# Designing a minibinder against O-acetyl-ADP-ribose deacetylase

The target was O-acetyl-ADP-ribose deacetylase from a Chloroflexota bacterium.

Target sequence, possibly one domain of the protein: MKAKINRVTIELVQGNLLKQPVVAIVHATDPGLSVPQWLETAAGPDVREACREIGFCEVGSAVITGAGKLGQSHIIHAVGPRWGEGSERGKLANVTWSLLKLAEDNGLRSIAMPAISVGAMGYPVENAAKTILGEIIDFTFEKLRHLRHIIICLDTEPVFEAFTYEFRQQIQALKDAGEGKVRV

Starting minibinder, 65 residues: MSAFEKLLERLARIFADYFAEVRRHIAEHGPAAASGESEEDRDFWTRPGRKLSTWVNAAIRDYLE

All structures and binding changes described here were predicted computationally, and none was observed in an experiment.

## Helix 3 and the target surface it faces

The first mutant swapped Ala58 to Ile in helix 3 of the binder. Its predicted affinity sank far below that of the starting design, which remained the incumbent, the best design so far. Ala58 had rested against the target's Phe141, whereas the mutant could not be placed on the target with confidence. A larger hydrophobic group can improve packing where there is a cavity to fill, but here there was probably little room beyond alanine's methyl group.

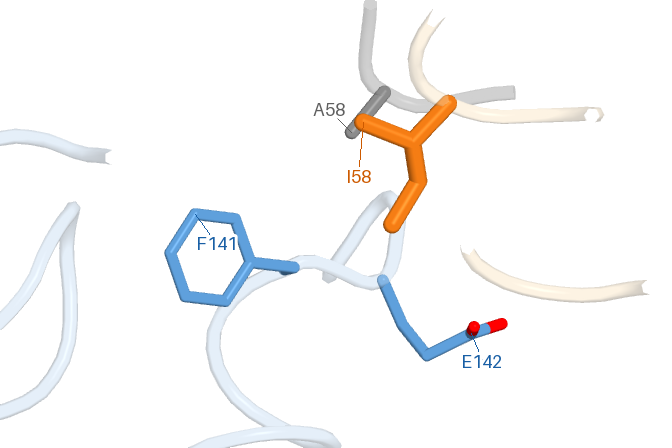
Ala58 to Ile beside the target's Phe141 and Glu142, with the old side chain gray, the new one orange and target residues blue. The close-ups each come from a single predicted structure, whose polar contacts are dashed; the text goes by what most predictions agree on, which may be fewer bonds.

Earlier in the same helix, swapping Arg47 to Ala strengthened predicted binding, and this mutant became the incumbent. Arg47 had lain against the target's Ala93 and Glu135, but it had also brought its positive charge close to the target's Arg89. Alanine only grazed Ala93, Asn94 and Glu135 of the target. Relief from repulsion between the two arginines apparently outweighed the packing given up.

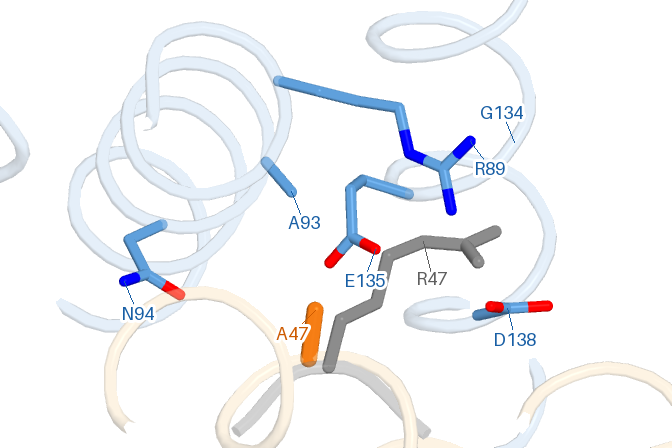
Arg47 to Ala, with the target's Arg89, Ala93, Asn94 and Glu135.

As a result of swapping the binder's Arg50 to Gln, much of the predicted affinity was lost. Arg50 had formed a hydrogen bond to the target's Asn94, leaned on its Trp97 and made a salt bridge with its Glu135. With glutamine, no reliable bound arrangement emerged. Glutamine can donate hydrogen bonds, but it is shorter and neutral, which suggested that polarity alone was not enough here.

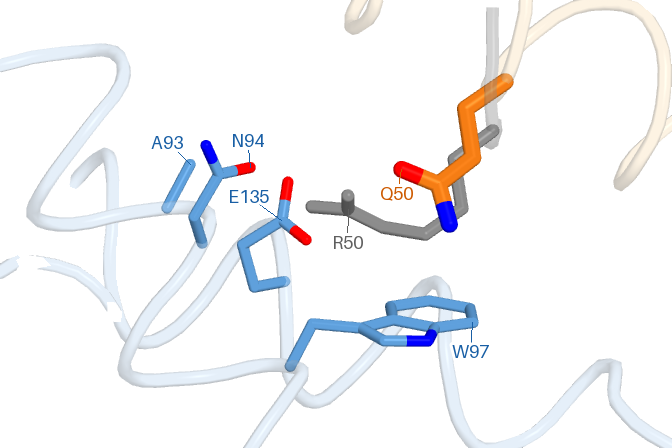
Arg50 to Gln, laid onto the earlier design's pose, with the target's Asn94, Trp97 and Glu135.

For the mutant carrying Arg50 to Glu, the prediction flagged affinity as sharply down. Again, the binder had no convincing placement. In the incumbent's arrangement, glutamate would have put a negative charge near the target's Glu135, turning attraction into repulsion. Since neutral glutamine had also fared badly, however, the loss of arginine's own interactions may have been explanation enough.

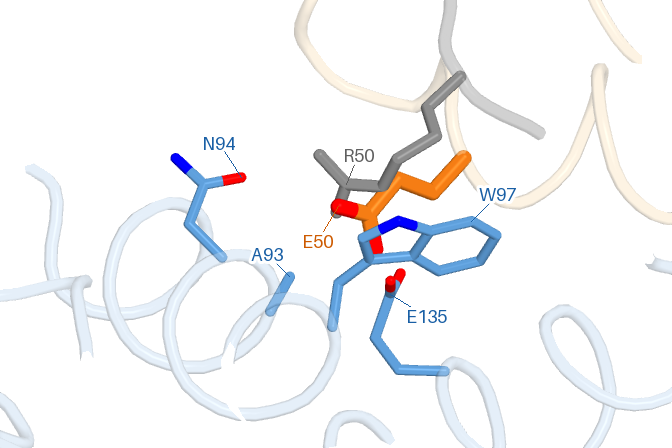
Arg50 to Glu, overlaid on the earlier design's pose, near the target's Asn94, Trp97 and Glu135.

Swapping Arg61 to Tyr, near the end of the binder's helix 3, pushed predicted binding downward. Arg61 had made a hydrogen bond to the backbone of the target's Phe141 and had lain alongside the target's Lys143. Tyrosine kept the contact with Lys143 but lost the hydrogen bond. Its rigid ring probably could not deliver a donor to the spot that the flexible arginine reached.

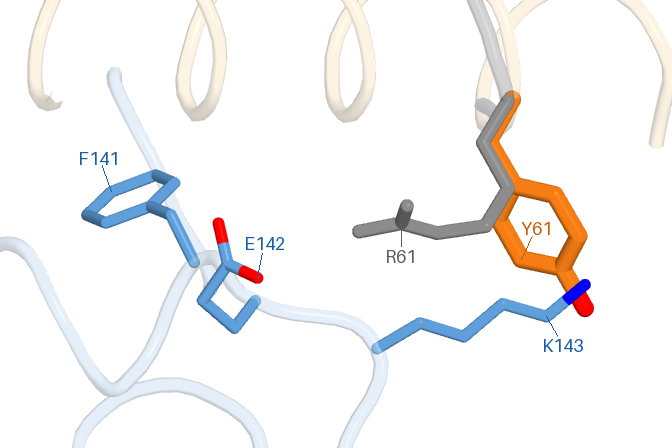
Arg61 to Tyr, with the target's Phe141, Glu142 and Lys143.

With the binder's Ala58 swapped to Leu, modelled affinity fell far below the incumbent's. Alanine's fit against the target's Phe141 gave way to a complex too uncertain to interpret. Leucine branches farther from the backbone than isoleucine and is generally comfortable in helices, so their shared result pointed to bulk as the likely problem.

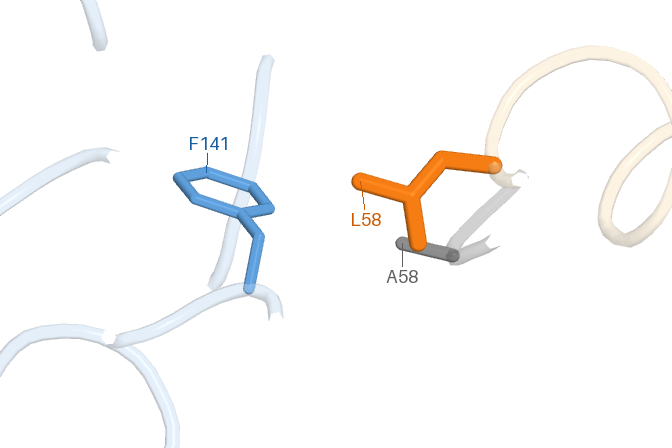
Ala58 to Leu next to the target's Phe141.

## Helix 1 and the target's Glu179

In helix 1 of the binder, swapping Arg13 to Leu left predicted binding about as it was, and the incumbent stayed. Arg13 had formed a salt bridge with Glu179, in a loop of the target, while leucine made no lasting contact with the target. The bridge thus appeared to be worth little, as is often true of charge pairs that compete with water.

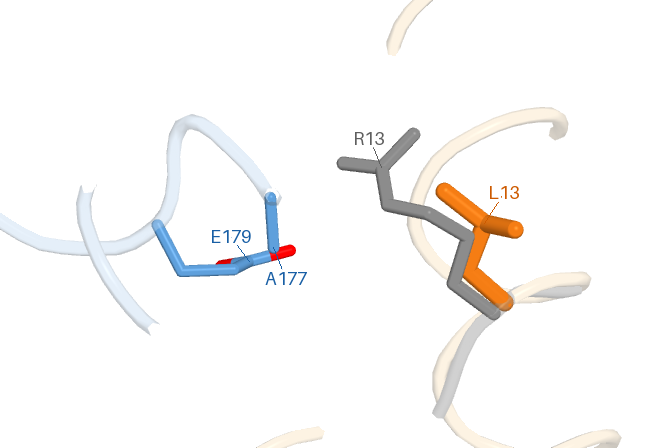
Arg13 to Leu, with the target's Ala177 and Glu179.

When Arg13 was swapped to Asn, computed affinity was neither appreciably gained nor lost, and arginine was retained. The salt bridge to the target's Glu179 again disappeared with nothing steady in its place. A hydrophobic residue and a small polar one had now given the same result, which suggested a tolerant position.

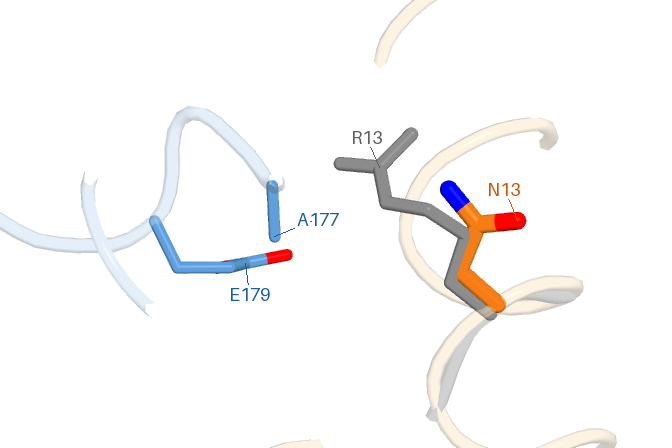
Arg13 to Asn, with the target's Ala177 and Glu179.

## Around the target's Asn94 and Phe141

For Thr46 to Gln, in the binder's helix 3, the prediction marked affinity as up. The swap joined Ala47 in a new incumbent. Threonine had only brushed the target's Asn94, whereas glutamine settled against it and formed a hydrogen bond. The longer side chain probably carried its amide far enough to meet the amide of Asn94, a suitable partner because each can both donate and accept hydrogen bonds.

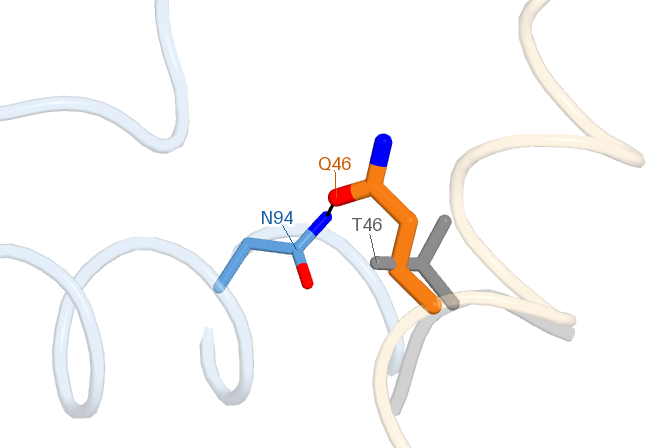
Thr46 to Gln beside the target's Asn94.

Swapping Trp55 to Leu, farther along helix 3, drove modelled binding lower. Tryptophan had made a hydrogen bond to the target's Asp138 and had spread across its Phe141, Leu174 and Glu179. Leucine retained only the contact with Phe141, and the binder's Arg10 also stopped packing against Glu179. The site seemed to reward both the breadth of the indole ring and its NH donor, neither of which leucine offers.

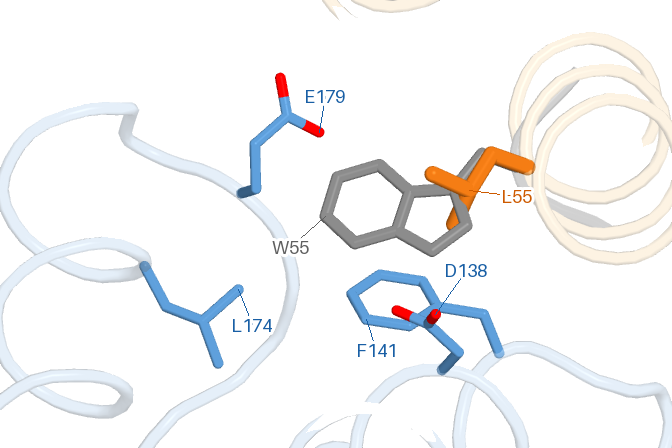
Trp55 to Leu among the target's Asp138, Phe141, Leu174 and Glu179.

The mutant with Arg10 swapped to Gly, in helix 1, dropped below the incumbent in predicted affinity. Arg10 had both pressed against the target's Glu179 and formed a salt bridge with it, while glycine had no persistent contact. That additional packing may explain why Arg10 mattered more than the binder's Arg13, which shared the same partner. Glycine also tends to destabilize helices, however, and this mutant could not separate the two effects.

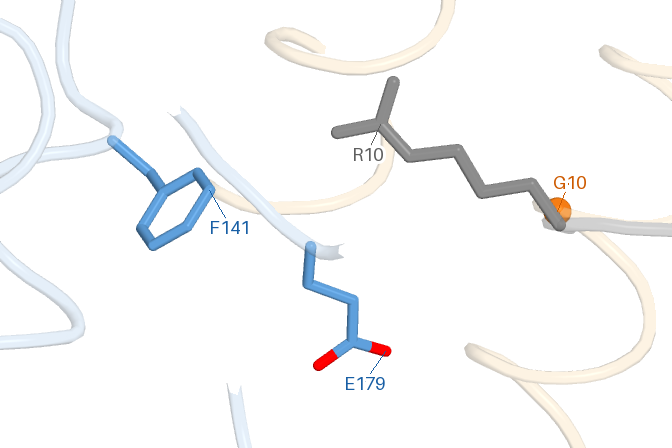
Arg10 to Gly, with the target's Phe141 and Glu179.

Back in the binder's helix 3, swapping Arg50 to Tyr greatly weakened predicted binding. No trustworthy complex was obtained, so tyrosine's contacts could not be read. An aromatic ring might in principle have stacked on the target's Trp97, and its hydroxyl might have met the target's Asn94. A neutral ring could not, however, have reproduced arginine's salt bridge with the target's Glu135.

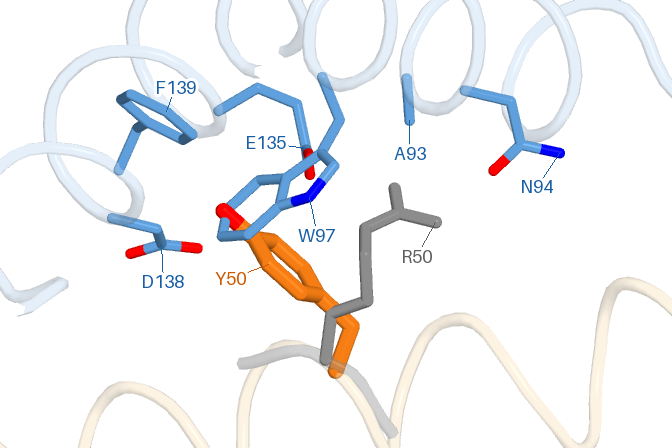
Arg50 to Tyr, with the target's Asn94, Trp97, Glu135, Asp138 and Phe139.

As a result of swapping Arg50 to Ala, expected affinity suffered a large loss, and the binder's placement was again uncertain. Alanine is small and favors helices, so crowding was an unlikely cause. The simplest reading of all four replacements was that the interface depended on arginine's combination of reach, positive charge and hydrogen bonding.

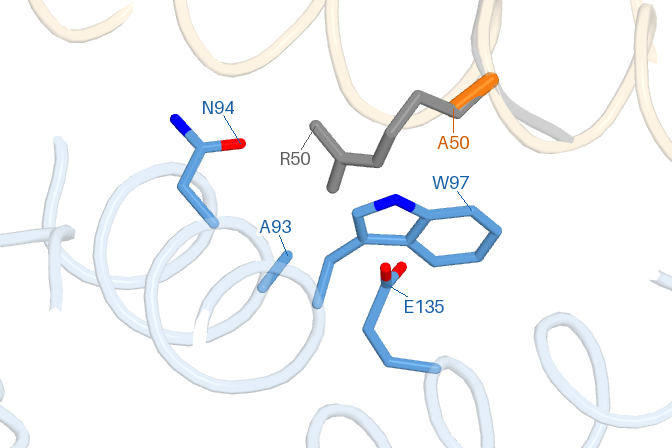
Arg50 to Ala, with the target's Ala93, Asn94, Trp97 and Glu135.

## The first half of helix 3

Swapping the binder's Pro48 to Thr pushed predicted binding upward, and the swap was carried forward with Gln46 and Ala47. Neither proline nor threonine touched the target consistently, and the contact changes lay elsewhere. The binder's Glu39 gained packing and a salt bridge with the target's Lys91, and the binder's Glu40 gained a hydrogen bond to the backbone of the target's Ser87. Meanwhile, the binder's Gln46 ceased to pack against the target's Asn94. Proline lacks a backbone NH and often bends a helix, so its removal may have let the start of helix 3 lie more favorably on the target.

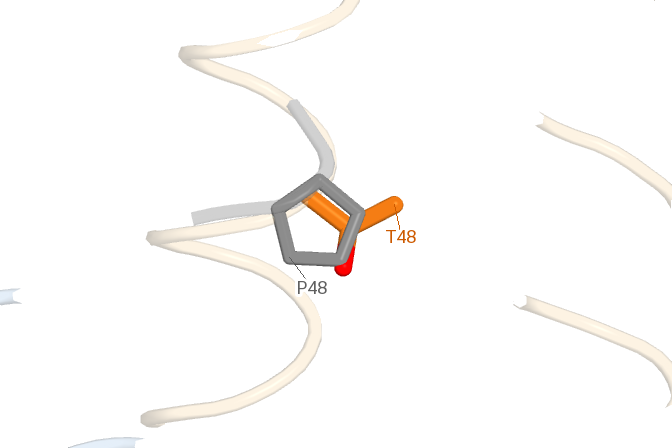
Pro48 to Thr, with no target residue close enough to be drawn.

For the binder swap Trp45 to Tyr, computed affinity registered as down, and the incumbent stood. Neither ring made steady contact with the target. Even so, the target's Lys91 lost its packing with the binder's Glu39 and its salt bridge with the binder's Asp43. Tryptophan may have helped position this stretch of helix from within the binder, although the interface contacts did not show how.

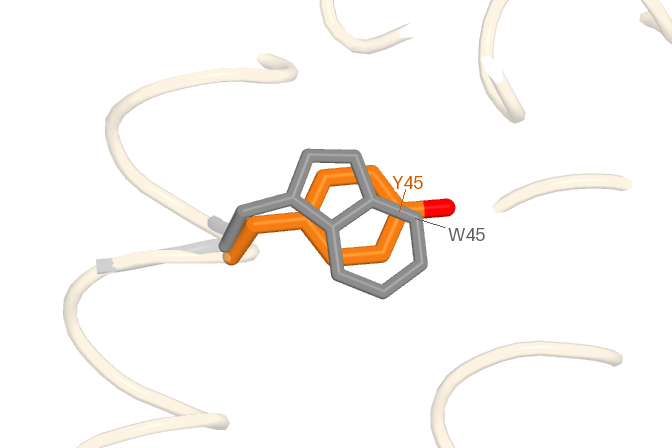
Trp45 to Tyr, with no target residue near enough to appear.

## The interface as a whole

The best design combined Thr46 to Gln, Arg47 to Ala and Pro48 to Thr. It was predicted to bind far better than the starting design, and its interface was modelled with confidence.

Final sequence: MSAFEKLLERLARIFADYFAEVRRHIAEHGPAAASGESEEDRDFWQATGRKLSTWVNAAIRDYLE

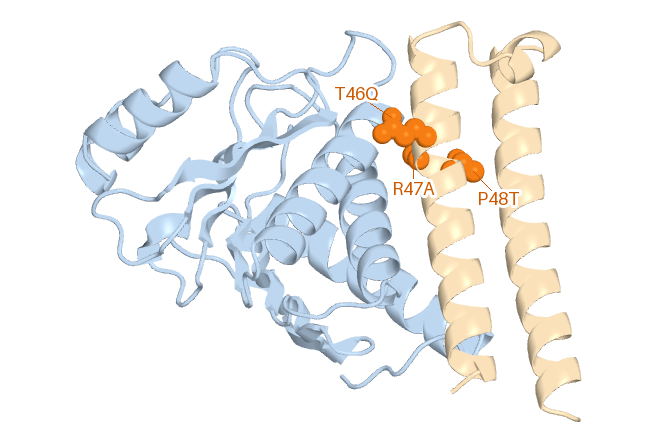
The whole final complex, with the target pale blue, the binder pale orange and the side chains that differ from the start as orange spheres.

The predictions favored an interface carried mainly by the binder's helix 3. Position 50 needed arginine to engage the target's Asn94, Trp97 and Glu135. Around the target's Phe141, the preferred binder residues were a broad tryptophan at 55, a small alanine at 58 and an arginine at 61 that reached the target's backbone. The binder's Lys51 and Thr54 also made contacts but were never varied. In helix 1, arginine was preferred to glycine at position 10, while position 13 was tolerant.

Toward the start of helix 3, the predictions favored tryptophan at 45, threonine at 48 and glutamine at 46, although Gln46 was not among the main contacts of the final complex. In that complex, the binder's acidic Glu39, Glu40 and Asp43 met the patch around the target's Ser87 and Lys91. The features to avoid, by the same predictions, were bulk at binder position 58, any tested replacement of Arg50, proline at 48, and an arginine at 47 facing the like charge of the target's Arg89.